# Fitting a helical minibinder to an oily surface with a charged rim

A patch of hydrophobic side chains bordered by charges poses a two-part problem. A binder has to cover the oily surface closely, while leaving each nearby charge with a polar partner or access to water. Here the patch belongs to a helix-turn-helix transcriptional regulator from Fusobacterium, possibly one domain of the full protein, and the binder has 68 residues arranged in two helices.

The target sequence: MNIENRKSFGEVLKEVRLKNGDSMKSLSEKLGIFYTYVDKIEKNVRPINKNIFEKLLKAYSSDKKKLITAYTLEVFPENSIKDLKLLFDSNDYEFLYKFLFENLTDEEKKNLLKNMYDRLEIDCYKKGTYEKNKRKLELIKNKIDNLE

The starting binder: SIKEIFKELKEFVEEQMEENMEELEELIEEAEESDDPTPEDIAEKIEDIAGSIFRLKLMLGFFKLFAN

Every structure and outcome here is a computed prediction, with no laboratory measurement behind it. Each candidate is compared with the parent, the best design at that point. All substitutions are in the binder, and all target residues mentioned have numbers above 68.

## Phe6→Trp

With Phe6→Trp, in the first helix, the candidate ranks about the same. The larger ring keeps target Leu113 but trades Phe101 for Leu112 and Met116, while binder Ile2 loses Leu113. Packing seems merely redistributed, and the parent stays.

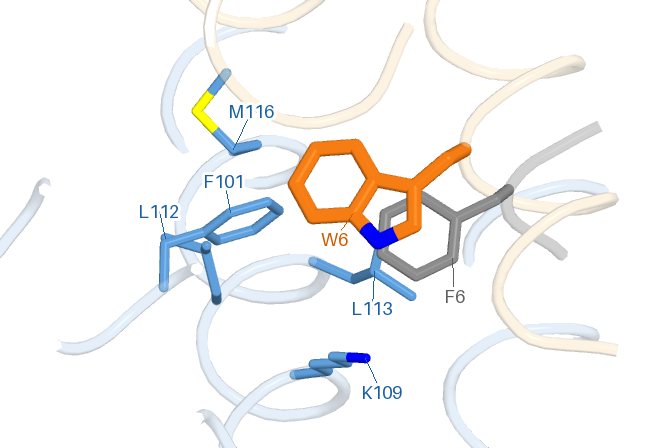
Phe6→Trp, with the old side chain gray, the new one orange, and target residues including Phe101, Leu113 and Met116 blue. Each close-up shows one of several predicted models, with close polar atoms joined by dashes; some don't hold up in repeat predictions, and the text doesn't count them.

## Val13→Thr

Val13→Thr ranks better and becomes the parent. Valine packs against target Leu120 from the first helix, whereas threonine, similar in shape but carrying a hydroxyl, only grazes it. Binder Met59 gains target Met116, but it does so in the previous candidate too, so the contacts leave this improvement unexplained.

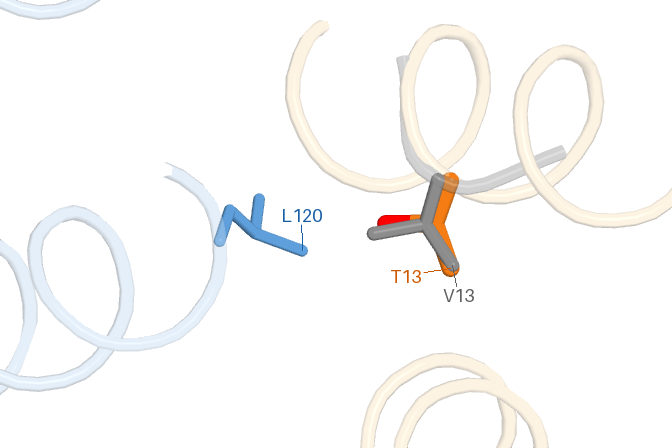
Val13→Thr beside target Leu120.

## Phe12→Tyr/Phe54→Trp

Phe12→Tyr/Phe54→Trp leaves the ranking essentially unchanged and is not kept. Phe12 nestles among target Leu120, Cys124, Asn133, Lys136, Leu137 and Ile140, and tyrosine retains all but Cys124. On the second helix, Trp54 gives up a contact with target Lys85, apparently at little cost.

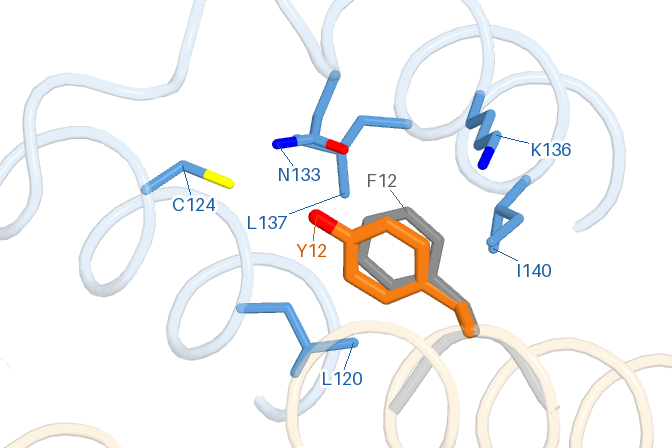
Phe12→Tyr among target Leu120, Cys124, Asn133 and Ile140, with the old binder laid onto the new pose.

## Asn20→Arg

Asn20→Arg is predicted to bind more weakly. This first-helix asparagine hydrogen-bonds to target Lys127. Arginine instead lies against that lysine and forms a salt bridge with Asp123. The binder shifts, and its Gln16 loses a hydrogen bond to Lys127 as well, so the new bridge probably costs more than it supplies.

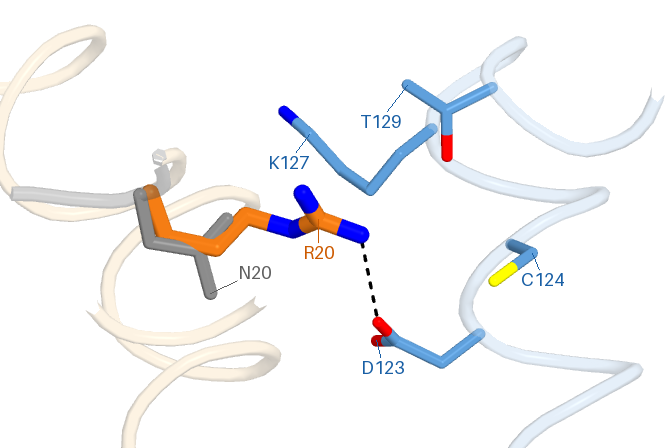
Asn20→Arg near target Asp123 and Lys127, with the old binder superimposed on the new pose.

## Gln16→Val/Leu65→Ile/Phe66→Leu

Gln16→Val/Leu65→Ile/Phe66→Leu ranks far worse. In the parent, Gln16 hydrogen-bonds to target Lys127 and Asn133, while Leu65 and Phe66, near the end of the second helix, cover the area around target Tyr97. Valine cannot make those bonds, and the other substitutions reshape that cover. The candidate has no reliably predicted placement, however, and the blame cannot be divided.

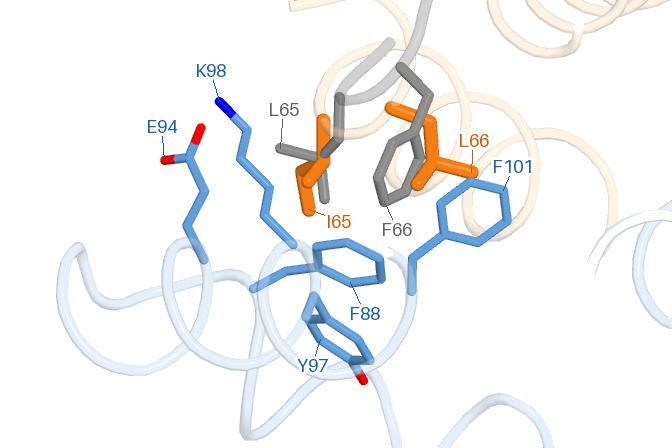
Leu65→Ile/Phe66→Leu near target Glu94, Tyr97 and Phe101, with the candidate laid onto the parent's pose.

## Arg55→Met/Leu58→Gln/Ala67→Leu

Arg55→Met/Leu58→Gln/Ala67→Leu, all in the second helix, gives a better predicted binder and is carried forward. Arg55 pairs with target Asp123 but sits close to the positive Lys126. Neutral methionine packs against Arg119 and Asp123, plausibly relieving that repulsion.

Position 58 exchanges packing on target Lys85 for a light touch on Arg119, and position 67 has no stable contact either way. The pose also moves, bringing binder Phe6 onto target Leu112 and Met116. No single substitution can claim the gain.

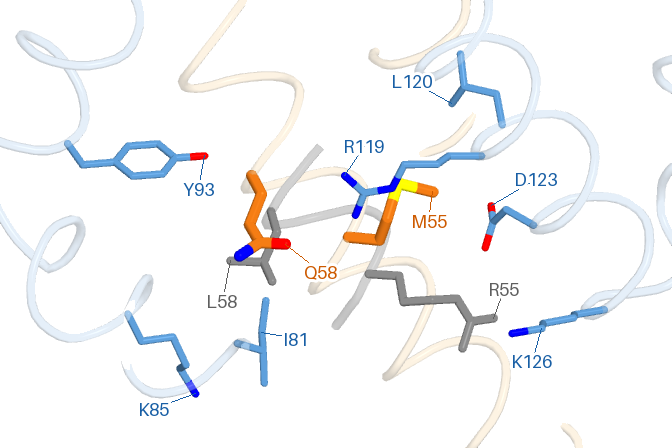
Arg55→Met/Leu58→Gln with target Lys85, Arg119, Asp123 and Lys126.

## Ile2→Met/Asn20→Arg/Met59→Ile

Ile2→Met/Asn20→Arg/Met59→Ile is predicted to bind far more weakly. Near the binder's start, Met2 keeps most of isoleucine's neighbors but loses target Asp106. Arg20 again reaches Asp123 as the hydrogen bonds from positions 16 and 20 to Lys127 disappear. Ile59 holds target Leu120 but releases Met116. These losses may add up.

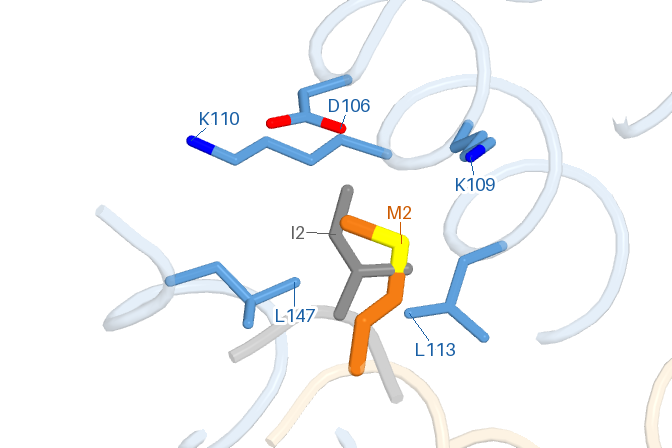
Ile2→Met among target Asp106, Lys109, Leu113 and Leu147.

## Glu8→Ala/Phe62→Tyr

Glu8→Ala/Phe62→Tyr ranks about level with the parent, which stays. Alanine removes a first-helix salt bridge to target Lys143, and the second-helix ring at 62 moves from target Met116 to Phe88. Either the old contacts matter little, or new ones, such as binder Leu9 on target Tyr117, compensate.

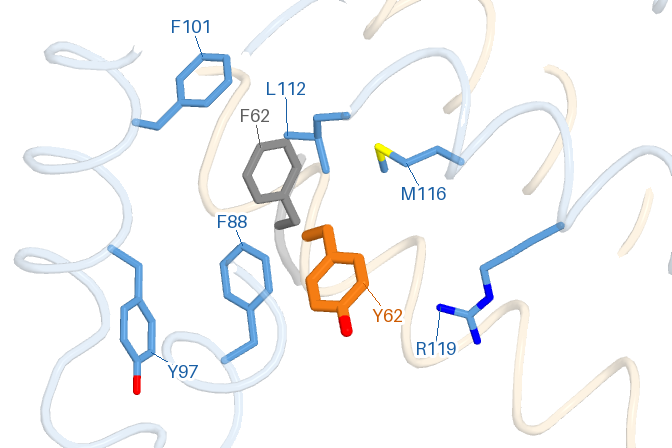
Phe62→Tyr with target Phe88, Tyr97 and Met116.

## Asn20→Arg on the current parent

Alone on this parent, Asn20→Arg ranks worse. The salt bridge to target Asp123 returns, and positions 16 and 20 again lose their hydrogen bonds to Lys127. The same trade in two backgrounds suggests that arginine disrupts this polar cluster.

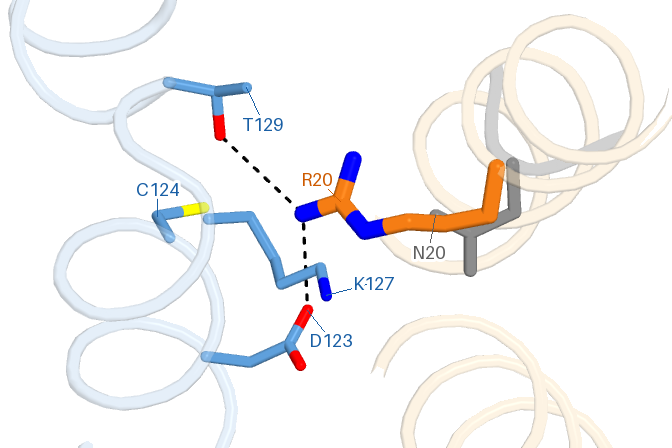
Asn20→Arg beside target Asp123, Cys124, Lys127 and Thr129.

## Phe63→Asp

Phe63→Asp makes a far poorer predicted binder. The second-helix phenylalanine rests on target Met116. With aspartate the binder repositions, and residue 63 makes only a backbone-to-backbone hydrogen bond with target Asn91. A carboxylate is costly to strip of water, which probably makes it unsuitable against methionine.

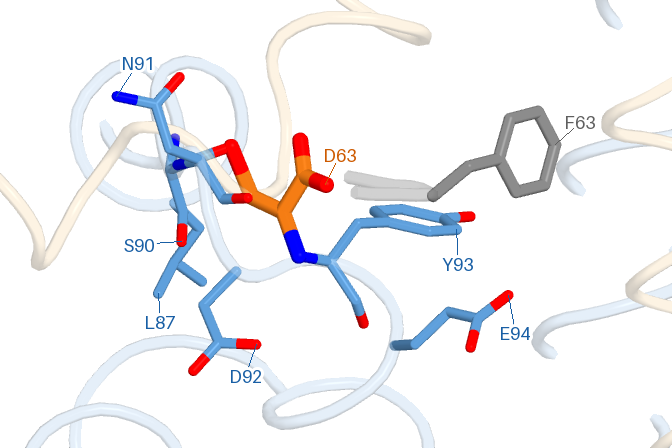
Phe63→Asp near target Asn91, Tyr93 and Glu94, with the old binder laid onto the new pose.

## Leu56→Glu

The Leu56→Glu candidate ranks worse. Leucine only brushes target Leu120 and Asp123 from the second helix, but glutamate puts a negative charge beside that aspartate, and binder Ser52 stops packing against Lys127. Repulsion is the likely cause: even a lightly engaged position feels nearby charges.

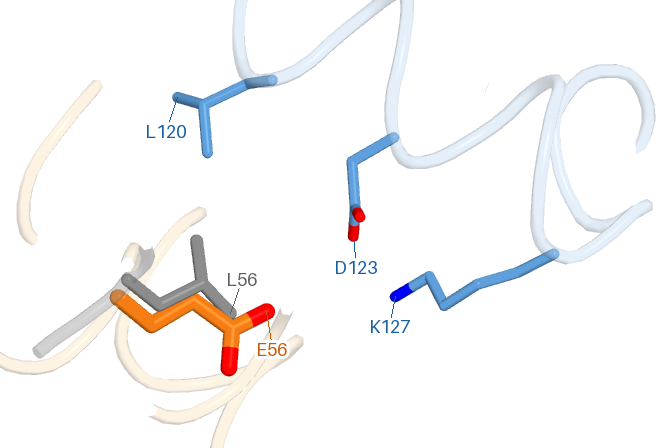
Leu56→Glu with target Leu120, Asp123 and Lys127.

## Glu8→Arg/Gln16→Trp

With Glu8→Arg/Gln16→Trp, predicted binding is far weaker. Arg8 turns the salt bridge with target Lys143 into a meeting of like charges. Trp16 adds packing and a hydrogen bond to target Asp123, but forfeits glutamine's bonds to Lys127 and Asn133, and the pose changes. Either substitution could be responsible.

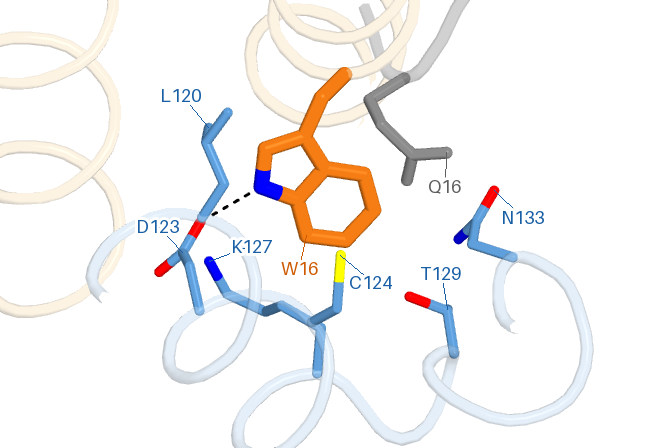
Gln16→Trp among target Asp123, Cys124, Lys127 and Asn133.

## Ile2→Ala/Phe12→Met

Ile2→Ala/Phe12→Met is a poorer predicted binder. Alanine scarcely reaches target Lys109, Leu113 and Leu147, which isoleucine covers, and Met12 loses the ring's contacts with Leu120 and Cys124. The binder shifts, perhaps because two hydrophobic anchors on its first helix shrink at once.

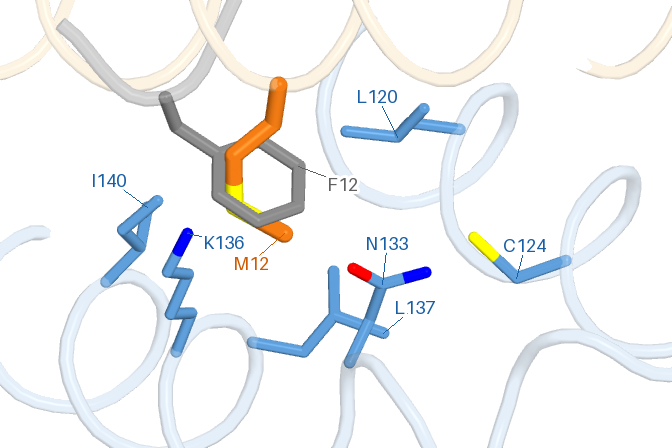
Phe12→Met with target Leu120, Cys124, Leu137 and Ile140.

## Leu9→Val/Phe63→Leu

Leu9→Val/Phe63→Leu is predicted to bind more tightly and becomes the parent. Position 9, on the first helix, switches from target Ile140 to Met116, while Leu63 preserves phenylalanine's contact with that same methionine. Binder Phe6 gains target Lys109, and Ile2 loses Asp106. Smaller hydrophobic side chains may let the helices settle around Met116, although neither substitution is tested alone.

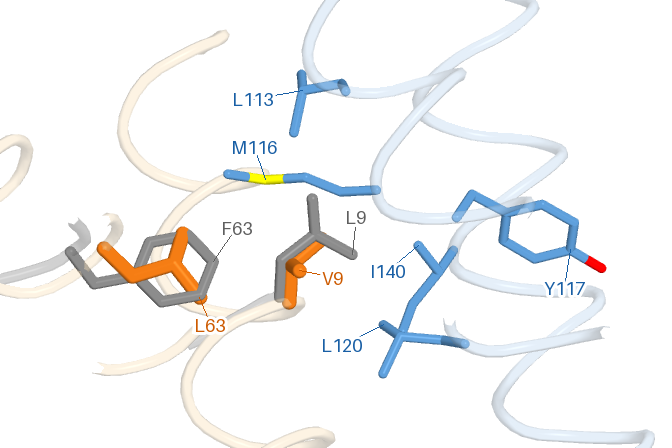
Leu9→Val/Phe63→Leu around target Leu113, Met116 and Ile140.

## Glu8→Ile/Lys45→Glu

Glu8→Ile/Lys45→Glu ranks much like the parent and is set aside. Ile8 loses the salt bridge but packs against target Lys143 and Ile140, while position 45 stays clear of the target. Binder Phe62 loses Leu112 and Met116. Once more, the bridge at position 8 looks dispensable.

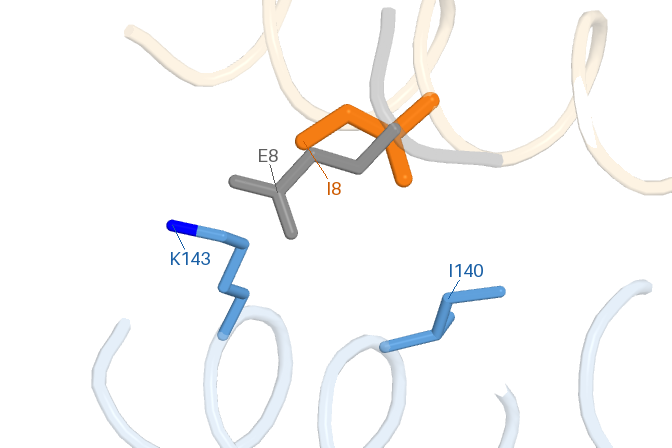
Glu8→Ile beside target Ile140 and Lys143.

## Gly61→Lys/Phe62→Glu

Predicted binding holds about steady with Gly61→Lys/Phe62→Glu, so the parent remains. Phe62 packs against target Tyr97, Phe101, Leu112 and Met116, whereas glutamate forms salt bridges with Lys85 and Arg119. Position 61 has no lasting contact in either form. Unlike the acids tried at 56 and 63, this one finds positive partners, which may offset the lost packing.

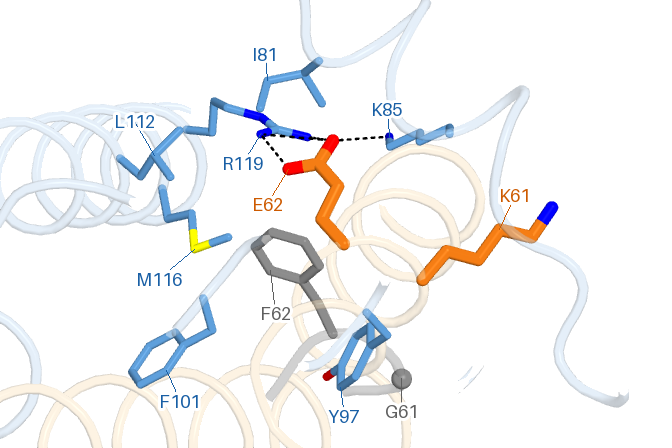
Gly61→Lys/Phe62→Glu with target Lys85, Tyr97, Met116 and Arg119.

## Gln16→Glu/Asn20→Ser/Asp48→Glu

Gln16→Glu/Asn20→Ser/Asp48→Glu ranks about the same and is not adopted. Glu16 keeps the hydrogen bond to target Asn133 and now engages Lys127 through a salt bridge. Ser20 takes over asparagine's bond to that lysine, and position 48 still only skims Lys126. The cluster appears to tolerate changes that preserve its partnerships.

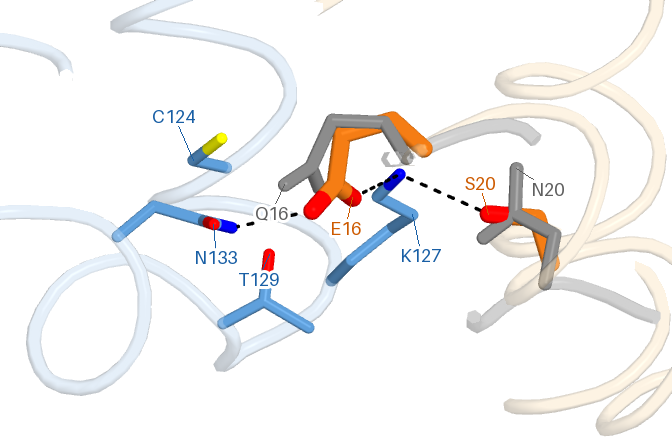
Gln16→Glu/Asn20→Ser near target Lys127 and Asn133.

## Ile2→Met/Asn20→Arg/Thr38→Ser

Ile2→Met/Asn20→Arg/Thr38→Ser ranks worse. Met2 adds target Asp106 to isoleucine's contacts, and loop position 38 stays off the interface. Arg20 bridges to Asp123 in a shifted pose. Binder Glu23 gains a salt bridge to target Lys127, but positions 16, 20 and 52 all lose their hydrogen bonds to it. Its earlier results make arginine the likeliest cause.

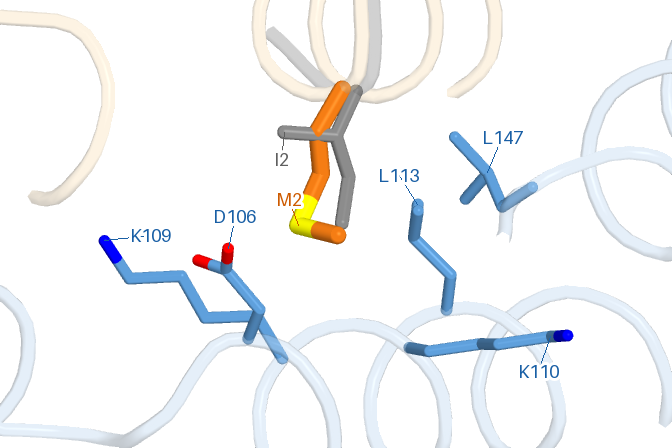
Ile2→Met near target Asp106, Lys109 and Leu147, with the old binder superimposed on the new pose.

## Met59→Ile

Met59→Ile is predicted to bind more weakly, and the parent stands. Methionine stretches from the second helix across target Met116, Arg119 and Leu120, while the shorter, branched isoleucine reaches only Leu120. Length and flexibility seem to matter here beyond hydrophobicity alone.

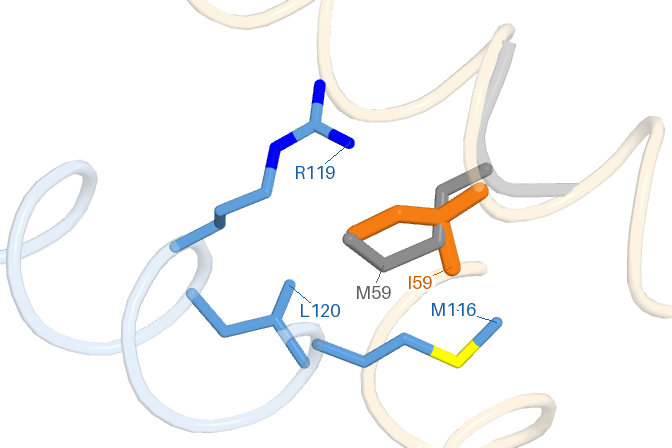
Met59→Ile with target Met116, Arg119 and Leu120, the old binder laid onto the new pose.

## Leu9→Val/Val13→Thr/Arg55→Met/Leu58→Gln/Phe63→Leu/Ala67→Leu

The best design overall carries these six substitutions. It ranks far better than the starting binder, and its interface is confidently predicted.

Its sequence: SIKEIFKEVKEFTEEQMEENMEELEELIEEAEESDDPTPEDIAEKIEDIAGSIFMLKQMLGFLKLFLN

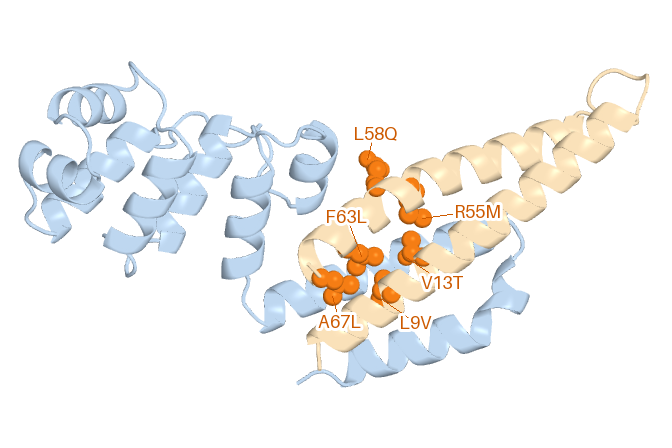
The final complex, with the target pale blue, the binder pale orange, and side chains that differ from the start as orange spheres.

So what does this target want? The predictions favor a hydrophobic face spanning both helices. Binder Ile2, Ile5 and Phe6 cover the area around target Leu113, an aromatic ring at 12 fits between Leu120 and Ile140, and Phe62, Leu65 and Phe66 cover the Tyr97 and Phe101 end. Around target Met116, they favor flexible methionine at 59 and the compact pair Val9 and Leu63.

At the rim, they favor modestly sized polar side chains at 16, 20 and 52 that bond to target Lys127, with 16 also reaching Asn133. They also favor threonine at 13, for unclear reasons, and Met55 together with Gln58 and Leu67. Positions 8 and 62 appear more permissive.

The predictions argue against arginine at 20, isoleucine at 59, and the acids tried at 56 and 63. From combined substitutions, and so less firmly, they also discourage valine or tryptophan at 16, a positive charge at 8, and shrinking 2 and 12 together.